# Study Guide: Binder Mutations Against a BTB Domain-Containing Protein

The target is a BTB domain-containing protein from Mycenaceae; the sequence shown may be one domain of it.

Target sequence: MPADSASAPQTQYHELFDDPTADTTLQSTSGTLFRVPSFILRRTTGYFAATLPTPADGREIPLDSPDAPLIWVLSILCGIPPPGPLSDFAEAEEVLDLAERWSAPAPIARVRDIVANPSFPSDPLRLYALATRFGWTDEAQLAVRRTFTLSLYDPTHQPALRRLPAPSLLALLALHRRRRDVLDGILAGEGGGLAPADVSGTCPKCGLGTASSAWREYRARIFVEMDRRPLGDTVLGFAVDEWREATACWGVRCQEEGCGKEIYDRELILRRLKECIDALPDTV

Starting binder sequence: MSEKNQKLYDSFSEEQKKELYDLAKKAAKEGNESIPDKYFSKEEKIDVIQEQLYEMMSKKIKKYKKDMSPEELKELSKAVAKKLLEENKDIFNQ

Structure prediction before any mutation:
């Protein structure tokens, strides 16, 4: 033998999982050893309920898992606090992959609470993918609504979008499009929250129409912005008054002699616009 | 904020600092009103507003100091937006 066992480095049991009375030893890909009672593993995971011998035979069970997700999952299963938080979706996904392979519901439920918490780093497309995968219905709808700050055409989102099942991806794309299109239909006077007189281009005093294209150009600018960012916050913000299209719209006056009345009431239109945006579709 | 970014921010005039502060205050007020409570918690609204504020800050800071690299401008603008929005967190406790 090239090396004597008496002179070899000691086996590296993880300090949280070093109980000599535990009858099962698991080994990570880095070689770290974890002693865990077999009854815990059988009770808390479907995988070990099906695969662990009764009685435990004392053999080390090699796992295809690095230390970090293994420590986290085993801590939850054994009822002790994990030694560190999950810091991002990549770590959460590693834990979920392991817990799913083991059919272990407790770590899955714990991660569900963590990734939905507002203090967790925001990534609504990754949350949507996880929620879809695990059937977390409320978290899926929450994630979808948070995507309204994103332009889904931006190439930086393609890796996250590729993780989605096709029905889920199509539902997300359809909802973004529907918010844009429903608002544009309302602004075109096609039923909804704006009265036709508010957008007709008719003088409120004289009843005479205007030939100005300013409303159509303003409406087109809103359409482009809702396509980019369907939340609608940037269509309602004070920066709208810096839009050339908005300034032109607010400047349209009745051309009738002696009138000069504003055709488009800025305050009324923005108030109605907020009401319309608040009522837009927001579920997949 | 990094020591480098703090030194750069401290080099701005009091008028420039006030302009940036007023911008952050206005962004907090309008963002709080326009971002739906039904989709976002107060903490999440702050994050959404901070991303928009960063872009607005970048335009202002570029005018104050034209010799910044794009990376220096990006880092400073994000740090200033975060700092000044935190100084206006009271608006969200309404």
């Amino acid at each position: 033998m090239p090396a004597d066992s008496a002179s070899a480095p000691q086996t590296q049991y993880h300090e949280l999982f070093d109980d000599p009375t535990a009858d099962t030893t698991l080994q990570s890909t880095s070689g770290t050893l974890f002693r865990v009672p077999s009854f815990i593993l059988r009770r808390t995971t479907g995988y070990f309920a099906a695969t662990l011998p009764t009685p435990a035979d004392g053999r080390e069970i090699p796992l295809d898992s690095p230390d970090a997700p293994l420590i986290w999952v085993l801590s939850i299963l054994c009822g002790i606090p994990p030694p560190g938080p999950l810091s991002d979706f990549a770590e959460a996904e590693e834990v979920l992959d392991l817990a799913e392979r083991w059919s272990a519901p407790a770590p899955i439920a714990r991660v569900r609470d963590i990734v939905a918490n507002p203090s967790f780093p925001s990534d609504p497309l990754r949350l949507y993918a996880l929620a879809t995968r695990f059937g977390w219905t409320d978290e899926a709808q929450l994630a979808v609504r948070r995507t309204f700050t994103l332009s889904l055409y931006d190439p930086t989102h393609q890796p996250a979008l590729r993780r989605l099942p096709a029905p889920s991806l199509l539902a997300l794309l359809a909802l973004h499009r529907r918010r844009r299109d429903v608002l544009d239909g309302i602004l075109a006077g096609e039923g909804g929250g704006l009265a036709p007189a508010d957008v007709s281009g008719t003088c409120p005093k004289c009843g005479l129409g205007t030939a100005s294209s300013a409303w159509r150009e303003y409406r087109a600018r809103i359409f482009v912005e809702m396509d980019r960012r369907p939340l609608g916050d940037t269509v309602l913000g004070f920066a709208v008054d810096e839009w050339r299209e908005a300034t032109a719209c607010w400047g349209v006056r009745c051309q009738e002699e002696g009138c000069g009345k504003e055709i488009y009431d800025r305050e009324l239109i923005l108030r109605r616009l907020k009401e319309c945006i608040d009522a837009l579709p927001d579920t997949v | 904020m990094s020591e480098k970014n703090q030194k750069l921010y401290d080099s701005f005039s009091e008028e420039q600092k006030k302009e940036l502060y007023d911008l952050a205050k206005k962004a907090a007020k309008e963002g709080n009103e326009s971002i739906p409570d039904k989709y976002f918690s107060k903490e999440e609204k702050i994050d959404v507003i901070q991303e928009q504020l960063y872009e607005m800050m970048s335009k202002k800071i570029k005018k104050y100091k034209k010799d910044m690299s794009p990376e220096e401008l990006k880092e400073l603008s994000k740090a200033v937006a975060k700092k000044l929005l935190e100084e206006n967190k009271d608006i969200f406790n309404q």

Every structure here is a computed model, and every effect on binding comes from a computed judgment of the interface, not from an experiment.

## E44I

Does E44I, near the start of the binder's helix 3, make this binder stickier to the target?

No, it is predicted to be less sticky than the starting design, which stays the reference. In the reference, the binder's Glu44 rests against the target's Pro118 and forms a salt bridge with the target's Arg146. Ile44 keeps the Pro118 contact but loses the salt bridge. Elsewhere, the binder's Gln52 gives up its contact with the target's Arg229. The likely reason is charge: Ile has nothing to offer a positively charged arginine.

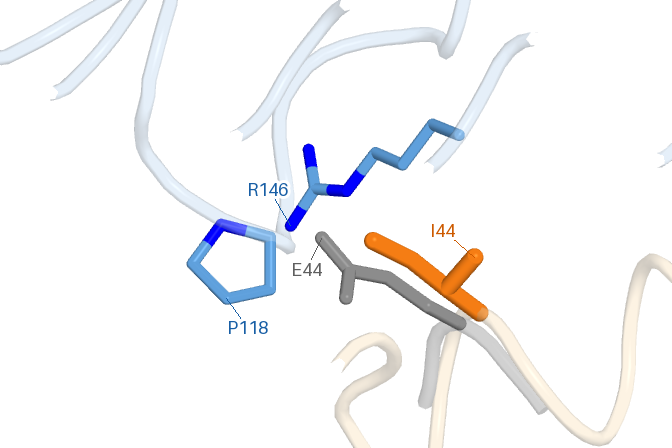
Close-up of E44I, with the old side chain in gray, the new one in orange, and the target's Pro118 and Arg146 in blue. These views use one predicted model apiece and draw its polar contacts as dashes; only those that persist from model to model count as bonds in the text.

## K26A, Q52V and M56F

Would you be so kind as to tell me whether the variant carrying K26A, in helix 2, with Q52V and M56F, both in helix 3, binds more tightly or more loosely than the reference?

Far more loosely, according to the prediction, so the starting design remains the reference. There, Lys26 has no steady contact with the target. Gln52 lies against the target's Arg229 and hydrogen-bonds to its Asp233, while Met56 covers the target's Phe238. The model doesn't place this variant on the target reliably, so there are no new contacts to compare. Q52V does remove a side chain that can hydrogen-bond to Asp233, which may contribute, but the three mutations arrive together and none can be blamed alone.

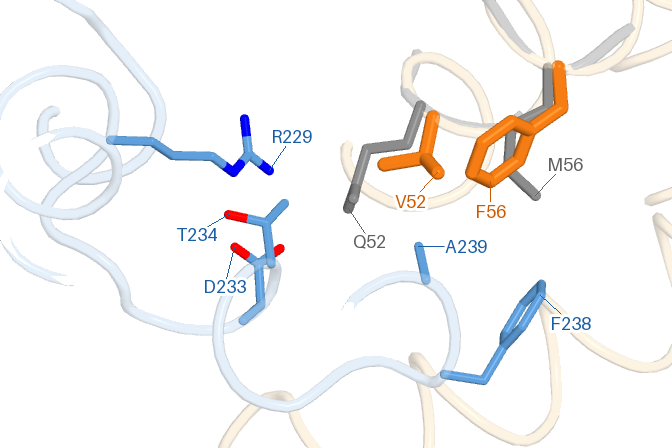
Close-up of Q52V and M56F, with the variant laid onto the earlier design's pose, near the target's Arg229, Asp233, Thr234, Phe238 and Ala239.

## E30W

I'm planning to introduce E30W, in helix 2. What happens to binding?

Binding is predicted to stay put, and the reference doesn't change. The side chain of Glu30 hydrogen-bonds to the backbone of the target's Phe238 and also rests against that residue. Trp30 still touches Phe238, but its hydrogen bond now goes to the backbone of the target's Asp233, which it also contacts. The neighboring Ser34 of the binder loses its own contact with Asp233. A plausible reading is that the large aromatic ring replaces about as much as it displaces.

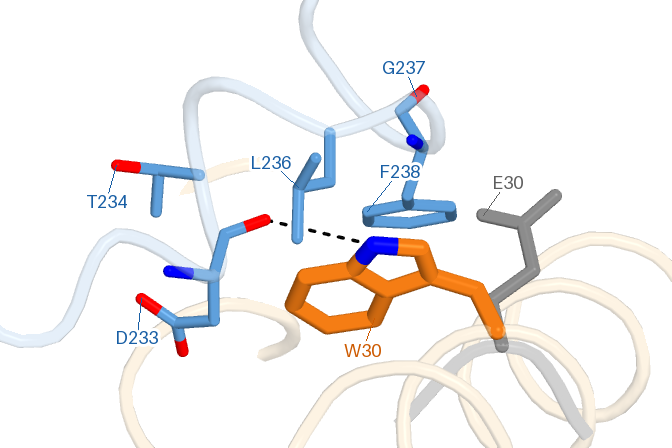
Close-up of E30W, with the target's Asp233, Thr234, Leu236, Gly237 and Phe238.

## E33Y, Y39N and F40D

How does the variant with E33Y, at the end of helix 2, and Y39N and F40D, in the loop that follows, stack up against the reference on binding?

Far behind it, by prediction, and the starting design is kept. In that design Glu33 only grazes the target's Lys274. Tyr39 does much more: it lies against the target's Arg145, Phe148, Leu231 and Asp282, and hydrogen-bonds to Asp282. Phe40 contacts the target's Arg146 and Leu231. Once again the variant has no dependable modelled placement, so its contacts can't be read. Two aromatic side chains give way to smaller polar ones, a likely loss beside Leu231, but the combination doesn't show which mutation matters most.

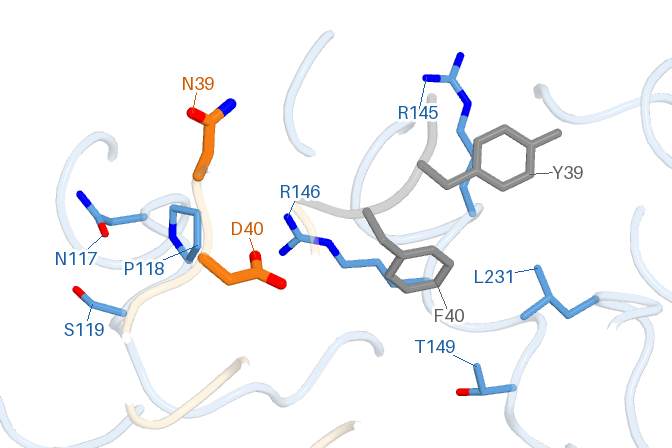
Close-up of Y39N and F40D, with the variant laid onto the earlier design's pose, near the target's Asn117, Pro118, Ser119, Arg145, Arg146, Thr149 and Leu231.

## F92L

Does F92L, in the binder's helix 4, make the binder stickier?

Yes, it is predicted to be stickier, and the F92L variant becomes the new reference. Neither Phe92 nor Leu92 has a steady contact with the target, so any effect must be indirect. Other binder residues do shift: Gln52 moves from the target's Arg229 to its Thr234, Lys60 gains a salt bridge with the target's Glu242, and Ile35 loses its firm contact with the target's Asp233. These changes accompany the improvement, but they don't explain how a distant leucine would cause it.

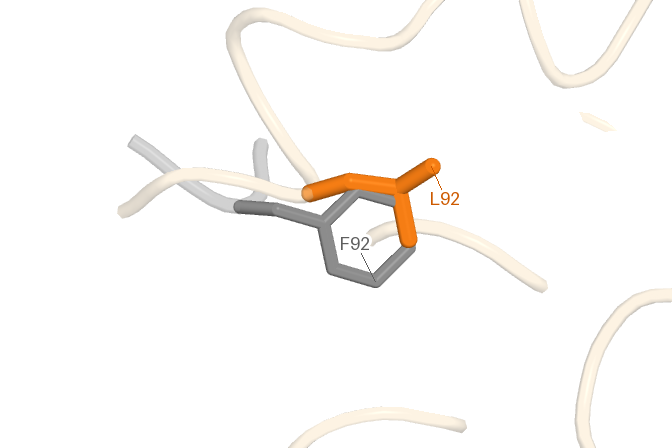
Close-up of F92L, with the old binder laid onto the new pose and no target residue close enough to be drawn.

## I35V

Would you kindly say whether I35V, in the loop after helix 2, makes the binder hold the target more tightly or more loosely than the reference?

More tightly, the prediction says, so V35 joins L92 in the new reference. Ile35 makes only slight contact with the target's Asp233, and Val35 does the same. The listed contacts therefore offer no explanation. What can be said is that the mutation is conservative: both side chains are nonpolar, and valine is slightly smaller.

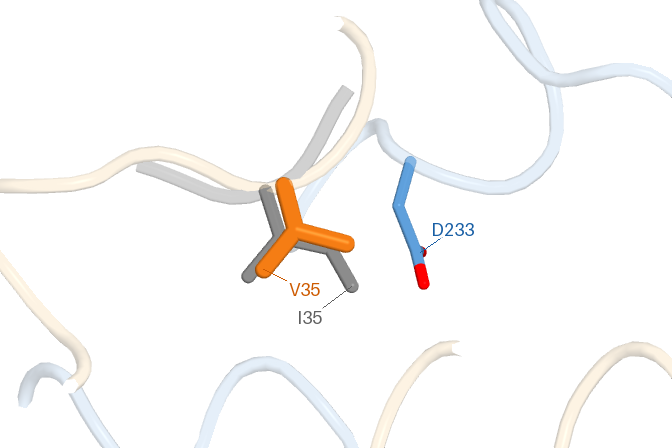
Close-up of I35V beside the target's Asp233.

## E44Q

Suppose I introduce E44Q, returning to the first position of this guide with a different side chain. What happens to binding?

It is expected to hold about steady, and the reference keeps Glu44. Gln44 still rests against the target's Pro118, and a hydrogen bond to the target's Arg146 replaces the salt bridge. Elsewhere, the binder's Tyr39 gains a backbone hydrogen bond to Arg146, while Glu33 loses a backbone hydrogen bond to the target's Lys274 and Lys38 loses a salt bridge with the target's Asp282. Compared with E44I, this suggests that a polar side chain able to bond with Arg146 can largely stand in for a charged one.

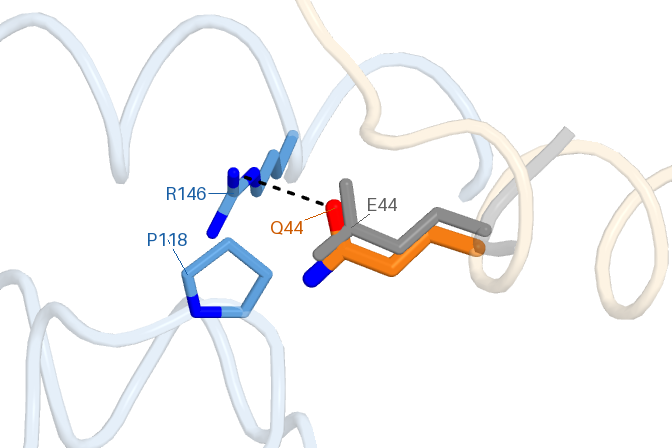
Close-up of E44Q, with the target's Pro118 and Arg146.

## Y39N

How does Y39N, now tried by itself, compare with the reference on binding?

It falls far behind in the prediction, and Tyr39 stays. Asn39 keeps contact with the target's Arg145 but loses Phe148, Leu231 and Asp282, including the hydrogen bond to Asp282. Nearby, Lys38 loses its hydrogen bond to the backbone of the target's Asp278, and Phe40 its contact with the target's Arg146. Asparagine is smaller than tyrosine and has no aromatic ring, so it probably can't cover the same surface. This variant shows that Y39N is enough on its own for a large predicted loss, though it doesn't clear the two mutations that accompanied it earlier.

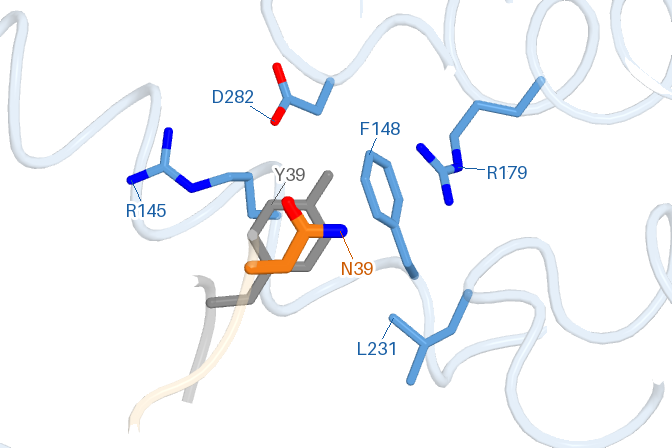
Close-up of Y39N, with the target's Arg145, Phe148, Arg179, Leu231 and Asp282.

## F40Y and L53M

Does pairing F40Y, in the loop, with L53M, in helix 3, make the binder stickier?

No, the pair is predicted to be about equally sticky, so the reference is unchanged. Tyr40 keeps both of Phe40's contacts, with the target's Arg146 and Leu231. Met53 sits more firmly against the target's Phe238 than Leu53, which only grazes it. Tyr39 also gains a backbone hydrogen bond to Arg146. Both replacements broadly preserve the character of the originals, one aromatic and the other nonpolar, which may be why little changes. Because they come together, a small gain from one could hide a small loss from the other.

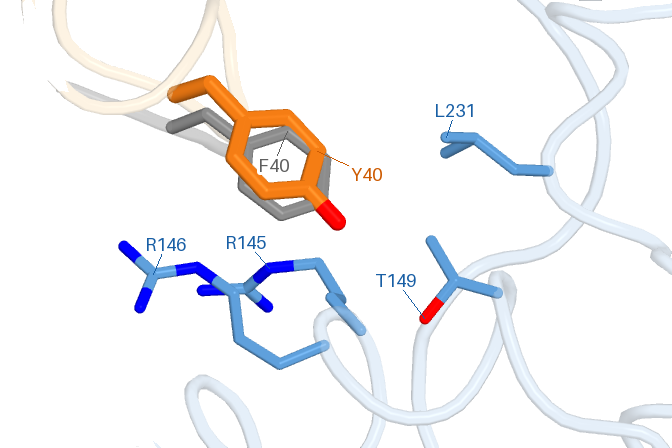
Close-up of F40Y, with the target's Arg145, Arg146, Thr149 and Leu231.

## Q52K

Might I ask whether Q52K, in the middle of helix 3, leaves the binder holding the target more tightly or more loosely than the reference?

More loosely, unfortunately, in the prediction, and Gln52 is retained. In the current reference Gln52 hydrogen-bonds to the target's Asp233 and contacts its Thr234 and Phe238. Lys52 keeps only Thr234. The binder's Glu30 picks up a contact with the target's Gly237. One possible reason is that lysine's positive charge is poorly placed in a neighborhood that includes the target's Arg229, even though the negative Asp233 is also close.

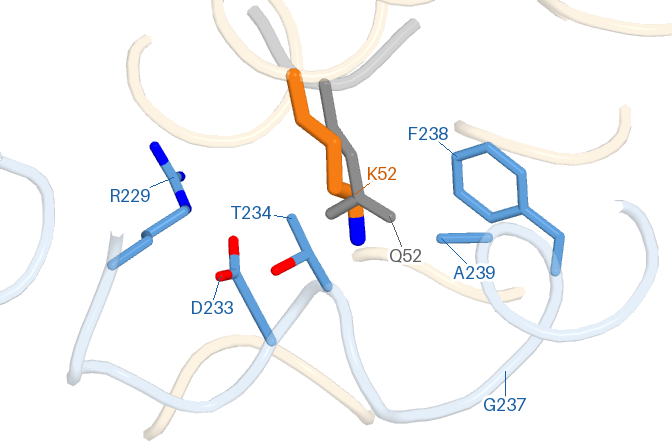
Close-up of Q52K, with the target's Arg229, Asp233, Thr234, Gly237, Phe238 and Ala239.

## K38R, Y54A and M56V

I'm planning to combine K38R, in the loop, with Y54A and M56V, both in helix 3. What happens to binding?

Binding is predicted to increase, and all three mutations enter the reference. Lys38 hydrogen-bonds to the backbone of the target's Asp278 and forms a salt bridge with its Asp282. Arg38 keeps both and adds a salt bridge and closer contact with Asp278. Position 54 has no steady target contact before or after. Val56 keeps the target's Phe238 and Ala239 but loses Glu242. On the debit side, Glu33 loses its backbone hydrogen bond to Lys274, and the binder's Lys59 comes near the like-charged Arg221 of the target. The extra salt bridge makes K38R an attractive explanation, but the combination doesn't prove it.

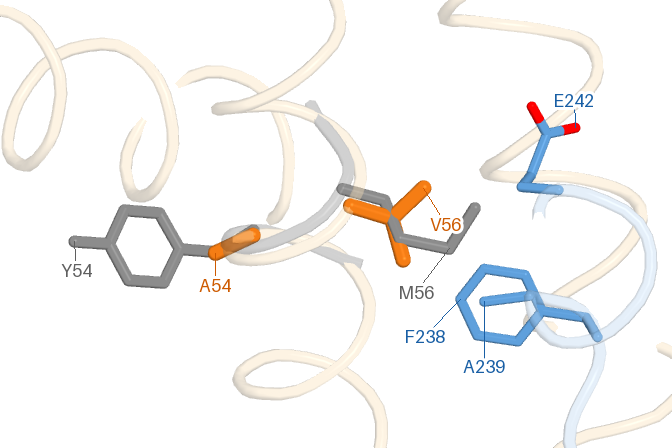
Close-up of M56V and Y54A, with the target's Phe238, Ala239 and Glu242.

## V35N

How does V35N, at the loop position changed earlier from isoleucine, stack up against the reference?

Far behind it, as predicted, so Val35 stays. Val35 lightly touches the target's Asp233, whereas Asn35 lightly touches its Leu231. The larger changes are elsewhere: the binder's Ser34 loses Asp233, Arg38 loses its salt bridge with Asp278, and Glu51 loses one with the target's Arg229. Position 35 seems to favor a nonpolar side chain, although its own few contacts don't show why the polar one costs so much.

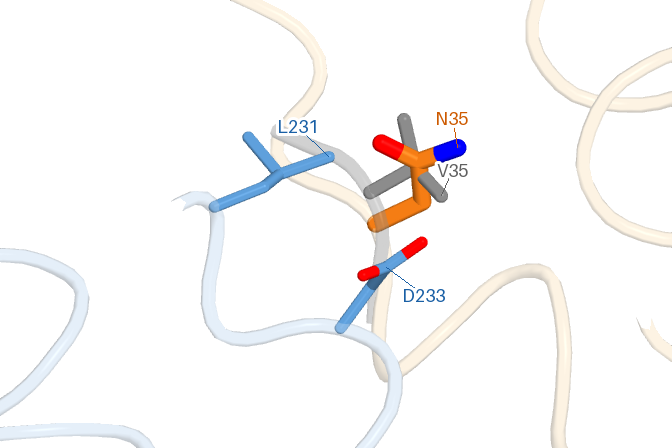
Close-up of V35N, with the target's Leu231 and Asp233.

## R38L

Does R38L, in the same loop, make the binder stickier?

No, it is predicted to be far less sticky, and Arg38 remains in the reference. Arg38 hydrogen-bonds to the backbone of Asp278 and forms salt bridges with Asp278 and Asp282 on the target. Leu38 merely brushes the target's Arg145 and Asp282, and the binder's Ser41 loses its contact with the target's Pro118. The probable reason is plain: leucine is uncharged and can't form salt bridges with two aspartates.

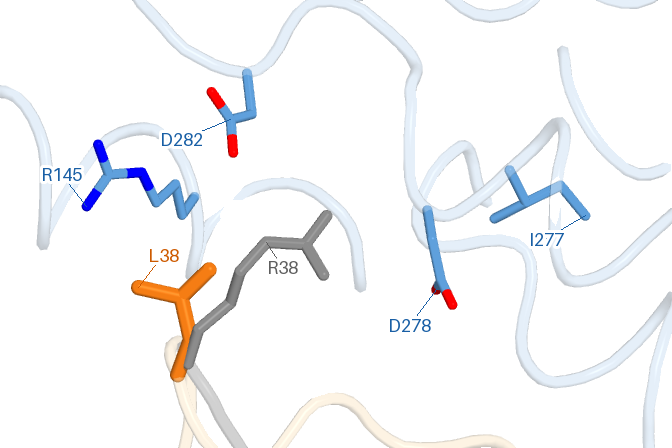
Close-up of R38L, with the target's Arg145, Ile277, Asp278 and Asp282.

## E30V, S41V and L53F

Could you tell me whether E30V, in helix 2, S41V, in the loop, and L53F, in helix 3, together bind the target more tightly or more loosely than the reference?

Neither; the variant is predicted to bind about as well, and the reference stands. Val30 keeps Glu30's contact with the target's Phe238 and adds Gly237. Val41 still meets Pro118, and Phe53 still meets Phe238. Val35 gains a firmer contact with Asp233, while Glu51 loses its salt bridge with Arg229. Two like-charge encounters also ease, between the binder's Lys26 and the target's Arg266, and between Lys59 and Arg221. The preserved nonpolar contacts fit a level result, but individual effects could be canceling out.

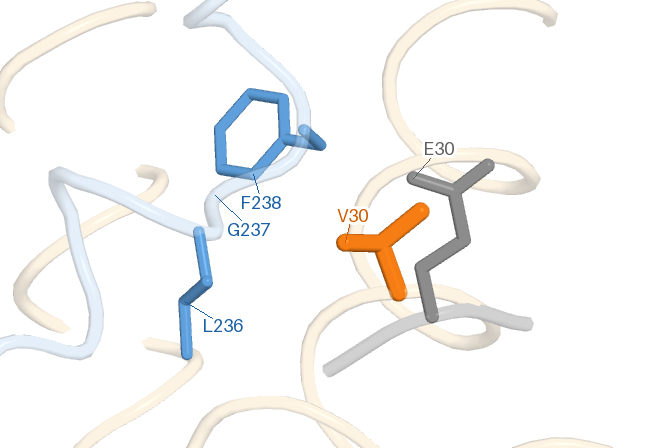
Close-up of E30V, with the target's Leu236, Gly237 and Phe238.

## F40Y and Q52A

What happens to binding if I introduce F40Y again, this time with Q52A in helix 3?

Binding is predicted to increase, and both mutations are carried forward. Tyr40 again keeps Phe40's contacts with Arg146 and Leu231. Ala52 gives up the hydrogen bond to Asp233 and only skims Arg229, Asp233, Thr234 and Phe238. The binder's Glu33 gains contact with Lys274. The gain is surprising given what Gln52 loses, and the contacts don't account for it. Nor can it be assigned to either mutation.

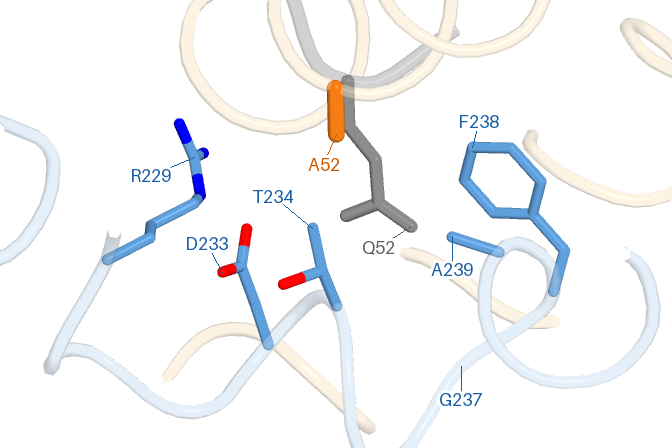
Close-up of Q52A, with the target's Arg229, Asp233, Thr234, Gly237, Phe238 and Ala239.

## The Best Design

This last variant is the overall best, and its predicted binding is far better than the starting design's. It carries I35V, K38R, F40Y, Q52A, Y54A, M56V and F92L.

Final binder sequence: MSEKNQKLYDSFSEEQKKELYDLAKKAAKEGNESVPDRYYSKEEKIDVIQEALAEVMSKKIKKYKKDMSPEELKELSKAVAKKLLEENKDILNQ

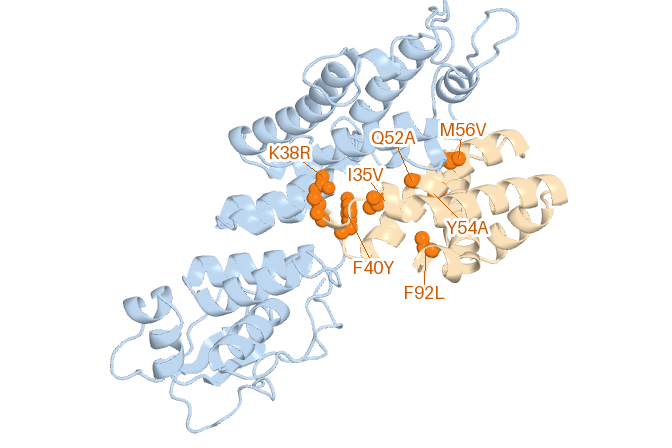
The whole final complex, with the target in pale blue, the binder in pale orange, and the side chains that differ from the start as orange spheres.

## What This Target Wants from a Binder

The predictions favor a loop that combines aromatic rings with positive charge. Position 39 wants tyrosine, which reaches Arg145, Phe148, Leu231 and Asp282 on the target; asparagine there is costly. Position 38 wants a positive side chain facing Asp278 and Asp282. Leucine fails badly, while arginine's advantage over lysine is likely but untested alone. Position 40 accepts phenylalanine or tyrosine against Arg146 and Leu231; aspartate appears only in a failed combination. Position 35 favors a small nonpolar side chain, with valine ahead of isoleucine and asparagine far behind.

At position 44, the predictions favor a polar partner for Arg146: glutamate and glutamine come out level, and isoleucine trails. Around Phe238, nonpolar side chains at positions 53 and 56 suit the surface, but their mutations were tried only in combinations, and M56F belongs to one that failed. Position 30 looks tolerant, since tryptophan holds level alone and valine does so in company.

Position 52 calls for caution. Lysine is unfavorable, alanine appears in an improved pair, and valine appears in a failed trio, so hydrogen bonding to Asp233 doesn't seem essential. Finally, F92L is a reminder that a residue without steady target contact can still change the prediction, even when the contacts can't say why.